Tuning an antibody against the NCK2 SH2 domain

The surface this antibody covers on the SH2 domain of human NCK2 spans strands, loops and parts of helices, and is dotted with lysines and arginines. The binder is an Fv, a pair of heavy and light variable domains.

The target sequence: WYYGNVTRHQAECALNERGVEGDFLIRDSESSPSDFSVSLKASGKNKHFKVQLVDNVYCIGQRRFHTMDELVEHYKKAPIFTSEHGEKLYLVRALQ

The starting binder: VH: EVTLKESGPALVKPTQTLTLTCTFSGFSLDEEGVGVGWIRQPPGKALEWLANIFYHGVGTYNPSLKNRLTISKDTSKNQVVLTMTNMDPVDTATYYCARFQGEGPRVWGQGTMVTVSS VL: DIQMTQSPSSLSASVGDRVTITCLASEDVGESLAWYQQKPGKAPKLLIYAEDELASGVPSRFSGSGSGTDYTLTISSLQPEDFATYYCQQYSFLPLTFGGGTKVEIK

Predicted starting complex, target first:
């Protein structure tokens, strides 16, 4: 799932060309070189979530993980996004 | 329907400890991604986030206030409690509790005004 | 900490005007940006979450947009009930931070 130095725009293109809802990729942050972004294909606008690396801890919002793999496995089982209407989005599958 | 209500003293003396209780209904803190947190607003000033607690029971705190704050939950009572030590007149504010979904406060309580008088 | 800079700090507008409020984040906060409306003596009310998702019960004249560090709340045709203070808030990183507010007043 790690796509390296792919931009937000390149991630959007890849997700829109090849992805279905729940497909995701991890990329380097454009604004903070040591940080990451999770880009997620959704039926509406795609979603992008920032991951900060602080003292070897991966921080996303208020959650903390020891590895990016743990972060990904967690959000396969728990929603990374929930709408007010109760629609839930998960990291279903790495974009191929 | 989701509701939250703050309760606690309206008046606190400097150096005392403030204890605020948020009583909520219409959701459970056992749900993944659901949390309750506290935000305050001094009169005529901007909002300031204080602390959150999520289903896993670990509190997160504003680092500028970290040594003064404790947040805890009692899921059997649908309550979250915030404790803030060493109150000062500058801490006079309206204190809100709010339901968080993921990381953001989506539903707010009415707030409770706390005055710290010298 | 991520600084959220709102502009303008206040504005005056007439009913029917298009109103634009901006919020600048000191870092890219992705989709994790919300907008709130607050009337005097009341708690904030969620308008927009996830940058551009309209909250339930919020009129369609409200919209959010933005990319990178620049975010905008737009009211397409201002109504009498829209005179309030508006706040942006990021929830991408701790500590959660709010903008300083924009007061929208009747002209």
């Amino acid at each position: 799932w790690y796509y390296g130095n792919v931009t937000r725009h390149q991630a959007e293109c890849a997700l829109n060309e090849r992805g279905v809802e729940g497909d995701f990729l991890i990329r380097d942050s454009e604004s903070s070189p040591s940080d990451f972004s999770v880009s997620l294909k959704a039926s509406g606008k795609n979603k992008h979530f920032k991951v900060q690396l602080v003292d070897n801890v991966y921080c996303i919002g208020q959650r903390r993980f020891h590895t990016m793999d743990e972060l990904v496995e967690h959000y396969k089982k728990a929603p990374i996004f929930t709408s007010e209407h109760g629609e839930k989005l998960y990291l279903v599958r790495a974009l191929q | 329907e989701v509701t939250l209500k703050e309760s606690g003293p309206a008046l606190v003396k400097p150096t005392q400890t403030l204890t605020l209780t948020c009583t909520f209904s219409g959701f459970s803190l056992d749900e993944e991604g659901v949390g309750v947190g506290w935000i305050r607003q001094p009169p005529g000033k901007a909002l300031e986030w204080l602390a959150n607690i999520f289903y896993h029971g670990v509190g997160t705190y504003n680092p500028s206030l970290k040594n003064r704050l404790t947040i805890s939950k009692d899921t059997s009572k649908n309550q979250v409690v915030l404790t803030m030590t060493n109150m000062d007149p500058v801490d006079t504010a309206t204190y809100y509790c709010a339901r968080f979904q993921g990381e953001g406060p989506r539903v707010w309580g009415q707030g409770t005004m706390v005055t710290v008088s010298s | 900490d991520i600084q959220m800079t709102q502009s303008p700090s206040s504005l005056s507008a007439s009913v029917g005007d298009r109103v634009t409020i901006t919020c600048l984040a000191s870092e890219d906060v992705g989709e994790s940006l919300a907008w709130y409306q607050q009337k005097p003596g009341k708690a904030p009310k969620l308008l927009i979450y996830a940058e551009d998702e309209l909250a339930s019960g919020v009129p369609s004249r409200f919209s959010g947009s933005g990319s990178g560090t620049d975010y905008t709340l737009t009211i397409s045709s201002l109504q009498p009930e829209d005179f309030a203070t508006y706040y942006c808030q990021q929830y991408s990183f701790l500590p959660l931070t709010f903008g300083g507010g924009t007061k929208v007043e009747i002209k």

All structures and binding effects described here are computed, not measured. Binder residues carry H: or L: for the heavy or light chain, target residues have no prefix, and numbering runs sequentially along each chain. Each trial makes one mutation in the parent sequence, meaning the best design so far.

In which direction does L:F93→T, in CDR-L3, push predicted binding? Nowhere much. The phenylalanine rests against the target strand residues K50 and Q52, and the smaller threonine keeps only Q52. Meanwhile L:E27 gains a salt bridge to K50, which may compensate.

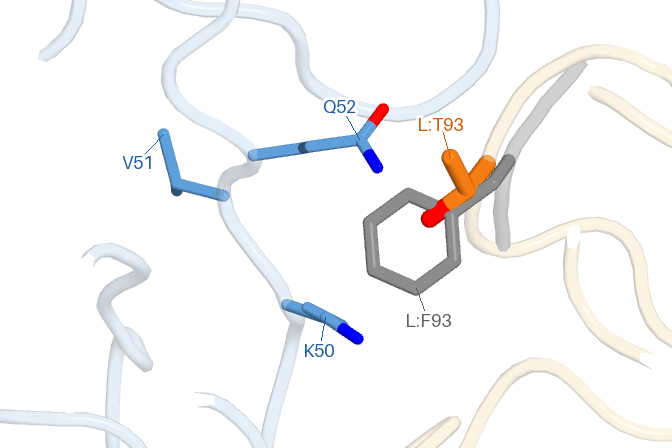
L:F93→T beside K50 and Q52, with the old side chain gray, the new one orange and target residues blue. Each close-up shows one of several predicted models, with close polar atoms joined by dashes; only those that persist from model to model count as bonds in the text.

Would L:F93→S help or hurt the modelled interaction? Neither, really. Serine only grazes K50, Q52 and G61, while L:E27 again pairs with K50. The aromatic ring appears to be dispensable.

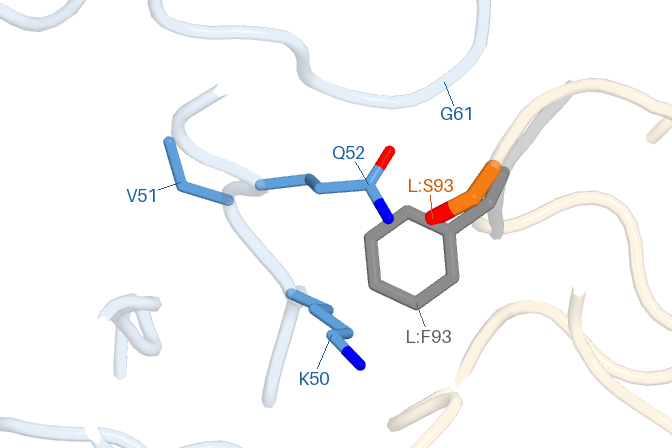
L:F93→S with K50, Q52 and G61.

Will the target be bound less tightly after L:F93→Q? No, about equally tightly, by prediction. Glutamine lies along K50 and hydrogen bonds to it but gives up Q52, apparently an even trade.

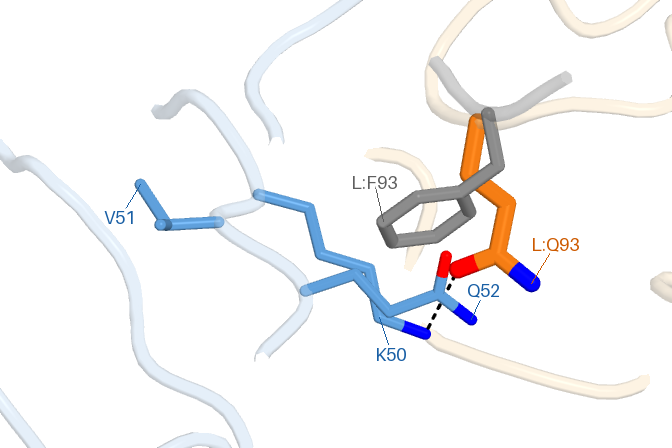
L:F93→Q with K50 and Q52.

Does L:F93→I make a better or a worse binder? A better one is predicted, and the mutation enters the parent sequence. Isoleucine keeps both K50 and Q52, and the L:D28 backbone gains a hydrogen bond to S31. The L:E27 salt bridge appears too, as it does with the three neutral replacements. A compact, branched hydrophobe may fit these long side chains better than a ring or a polar group, though the contacts alone do not settle it.

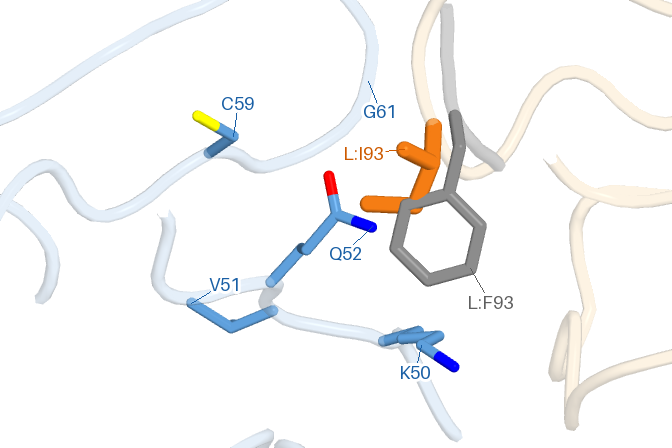
L:F93→I with K50, Q52, C59 and G61.

Does H:G33→N, in CDR-H1, give better affinity than the parent sequence has? No, computed affinity is about equal. Glycine makes no lasting contact, and asparagine merely brushes P79, probably too lightly to matter.

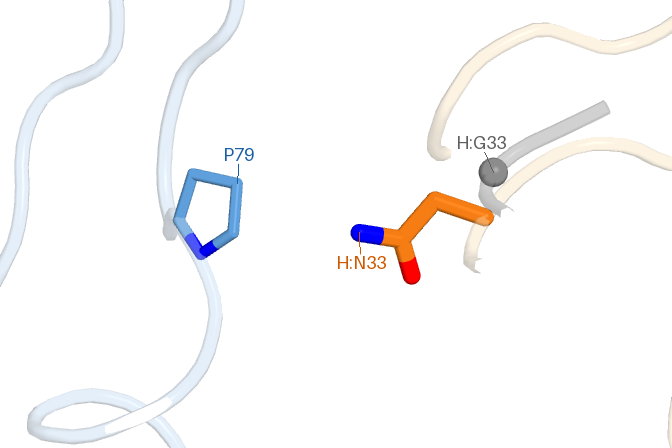
H:G33→N with P79.

Say we put L:G30→E into CDR-L1: gain, loss or no real change? A large predicted gain, and it is carried forward. Glycine only skims R8 and H48, whereas glutamate forms a salt bridge with R27, hydrogen bonds to S37 and leans on H48. The likely reason is that a carboxylate now reaches a positive charge and a hydroxyl that glycine leaves unused. Across the interface, H:E32 also picks up H74, A78 and P79.

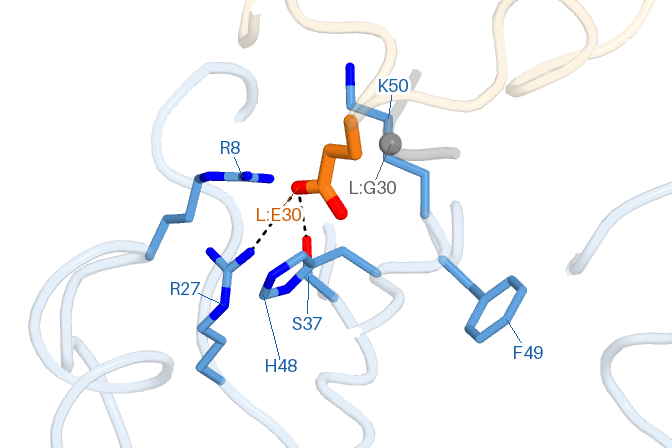
L:G30→E with R8, R27, S37 and H48.

Which way does H:V58→M, in CDR-H2, move binding? In the model, it stays put. Neither valine nor methionine holds on to the target, so the longer side chain seems to have nothing to work with.

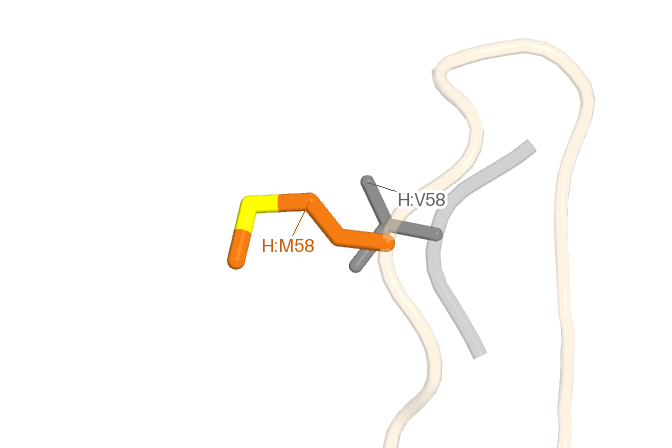
H:V58→M, with no target residue near enough to be drawn.

Would L:S92→Q, in CDR-L3, help or hurt? It is predicted to hurt badly. The parent's serine makes only glancing contact with K50. The mutant complex cannot be modelled reliably, so no new contacts explain the drop. There may simply be too little room for glutamine.

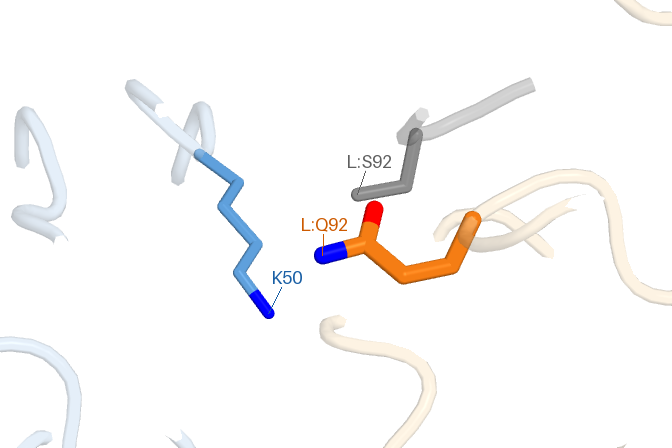
L:S92→Q with K50.

Will H:H56→R, in CDR-H2, loosen the hold on the target? No, the predicted hold is much the same. Histidine sits against R63, while arginine finds no stable partner. New contacts elsewhere, including a salt bridge from L:E30 to R8, may offset the loss.

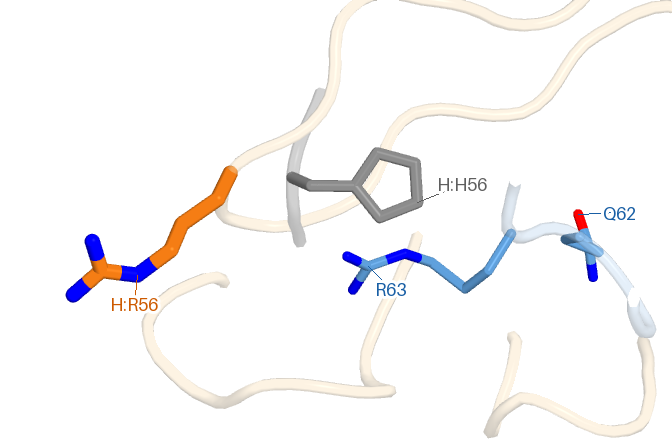
H:H56→R with Q62 and R63.

Is the binder better or worse with H:E103→L in CDR-H3? Neither; it is expected to stay comparable. Leucine lies against G61 and Q62 as glutamate does, but cannot hydrogen bond to the Q62 backbone. That bond and the negative charge seem to add little on balance.

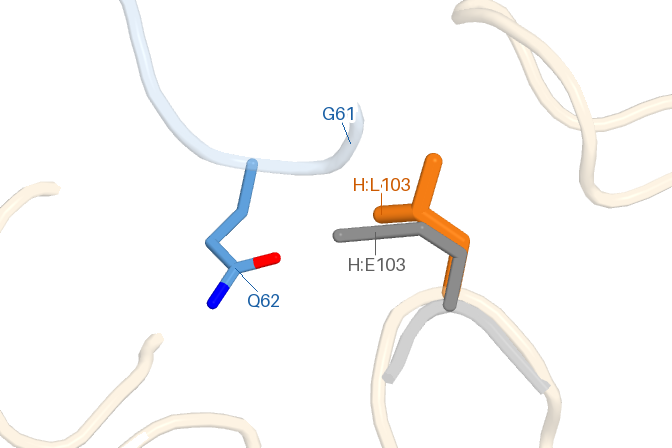
H:E103→L with G61 and Q62.

Does H:H56→I improve on the affinity of the parent sequence? No, predicted affinity is far poorer. Isoleucine scarcely reaches R63, but arginine loses that contact without harm, so this cannot be the whole explanation. Here the salt bridge from H:E32 to R63 also goes, and L:Y49 comes away from F81 and S83. A branched, nonpolar residue may unsettle the surrounding interface.

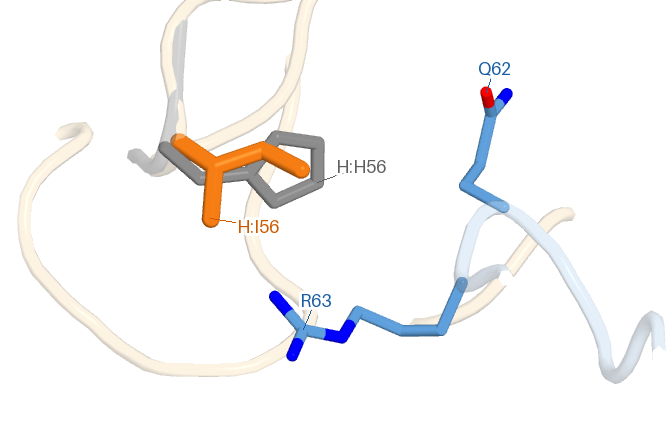
H:H56→I with Q62 and R63.

Say we build H:E32→Q into CDR-H1: gain, loss or no real change? A predicted loss. Glutamate forms a salt bridge with R63, hydrogen bonds to H74 and nestles against A78 and P79. Glutamine retains only A78. Because the two are nearly the same shape, the charge is probably what secures this position.

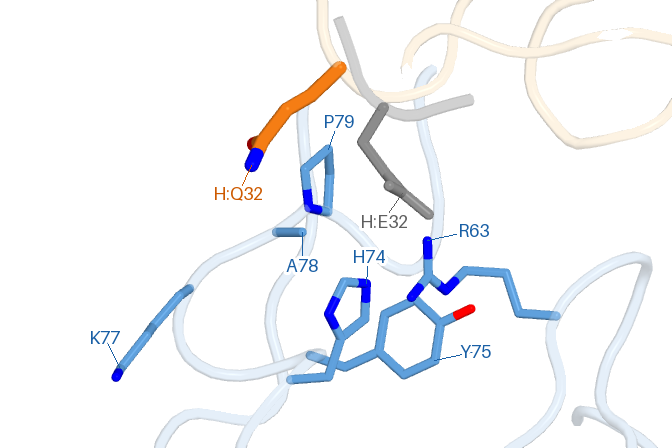
H:E32→Q with R63, H74, A78 and P79.

In which direction does L:S32→N, in CDR-L1, push computed binding? Upward, and it joins the parent sequence. Serine hardly meets H48, while the longer asparagine hydrogen bonds to its backbone. No other contact changes, which points to this bond with a target strand as the source of the gain.

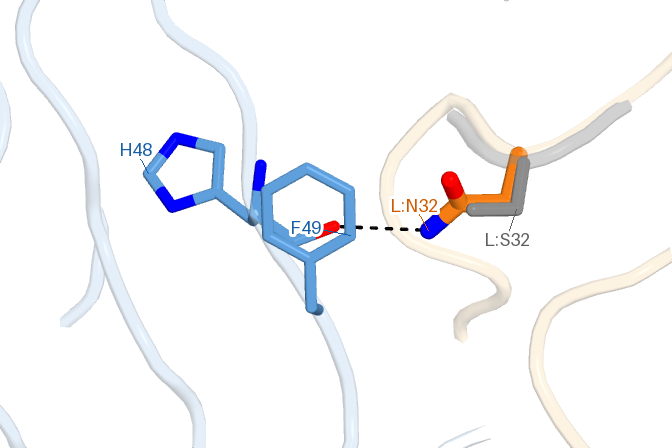
L:S32→N with H48 and F49.

Would H:F54→N, in CDR-H2, help or hurt the interaction? Hurt, and by a large predicted margin. The ring lies against Q62, and asparagine replaces that packing with a hydrogen bond to the Q62 backbone. Some neighbors gain contacts, but H:E32 and H:H56 lose their grip on R63, and H:T60 loses its hydrogen bond to Q62. The ring may brace this whole patch in a way that a small amide cannot.

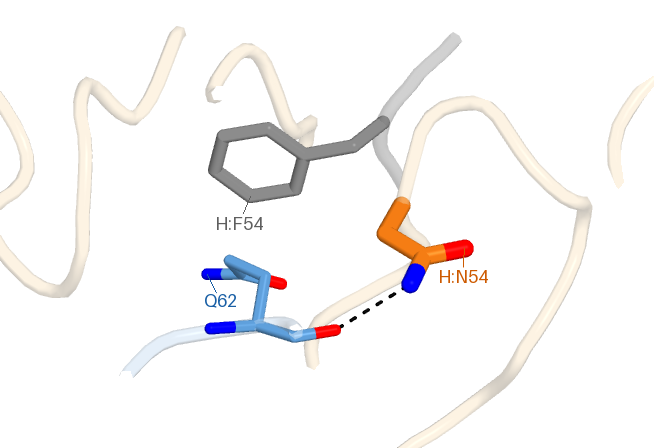
H:F54→N with Q62.

Will the target be held less tightly after H:E103→Q? No, about as tightly in the model. Glutamine stays against G61 but drops glutamate's packing and hydrogen bonding with Q62, which H:H56 and L:L94 now engage. As with leucine, the position looks tolerant.

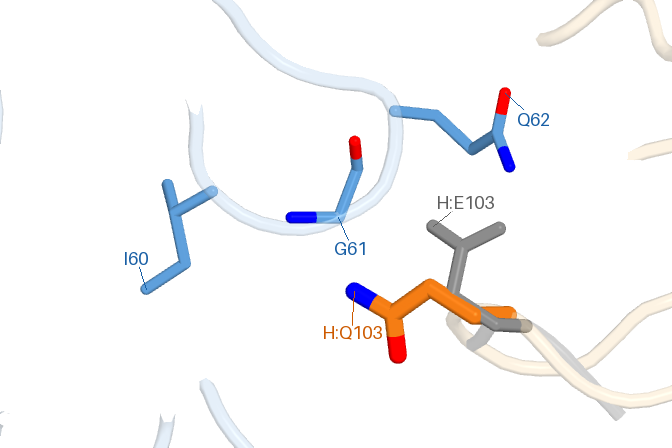
H:E103→Q with I60, G61 and Q62.

Does L:E51→W, in CDR-L2, make a better or a worse binder? A worse one, by prediction. Glutamate forms a salt bridge with the loop residue K45, and tryptophan only rests against it. A large ring seems a poor substitute for an opposite charge, although heavy chain contacts around Q62 and R63 shift as well.

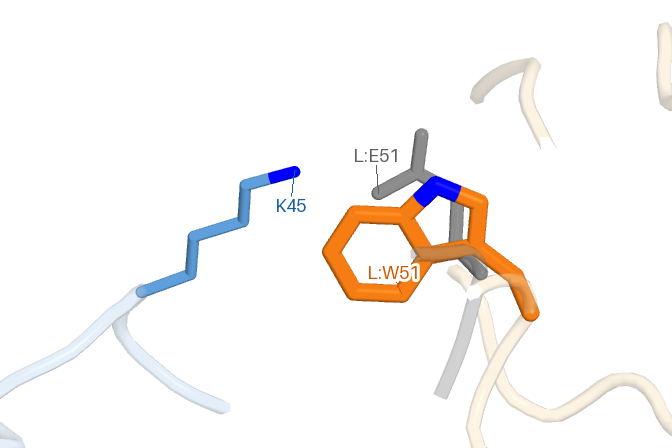
L:E51→W with K45.

The best design overall carries L:G30→E, L:S32→N and L:F93→I. It is predicted to bind far better than the starting binder, with moderate confidence in the modelled interface.

The final sequence: VH: EVTLKESGPALVKPTQTLTLTCTFSGFSLDEEGVGVGWIRQPPGKALEWLANIFYHGVGTYNPSLKNRLTISKDTSKNQVVLTMTNMDPVDTATYYCARFQGEGPRVWGQGTMVTVSS VL: DIQMTQSPSSLSASVGDRVTITCLASEDVEENLAWYQQKPGKAPKLLIYAEDELASGVPSRFSGSGSGTDYTLTISSLQPEDFATYYCQQYSILPLTFGGGTKVEIK

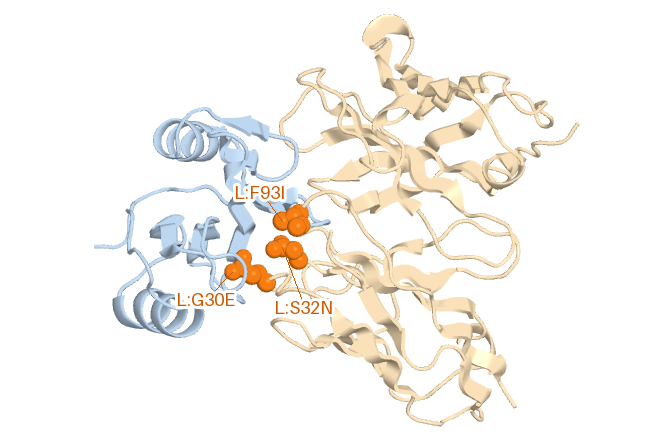
The final complex, with the target pale blue, the binder pale orange and the side chains that differ from the start as orange spheres.

So what does this target want? The predictions favor acidic side chains facing its basic ones: L:E30 at R27, H:E32 at R63 and L:E51 at K45. The final model also pairs L:E31 with R8, L:E53 with K47 and H:E31 with K88, though no trial tests those. Alongside the charges, the predictions favor an asparagine at L:32 that reaches the H48 backbone, an isoleucine at L:93 against K50 and Q52, and a phenylalanine at H:54 against Q62.

They argue against neutralizing H:E32, swapping L:E51 for a bulky ring or trading H:F54 for a small polar residue, and against glutamine at L:92 or isoleucine at H:56. The replacements tried at H:33, H:58 and H:103 make little predicted difference. The largest modelled gain comes from giving a nearly idle position a side chain with the length and charge to reach a partner on the target.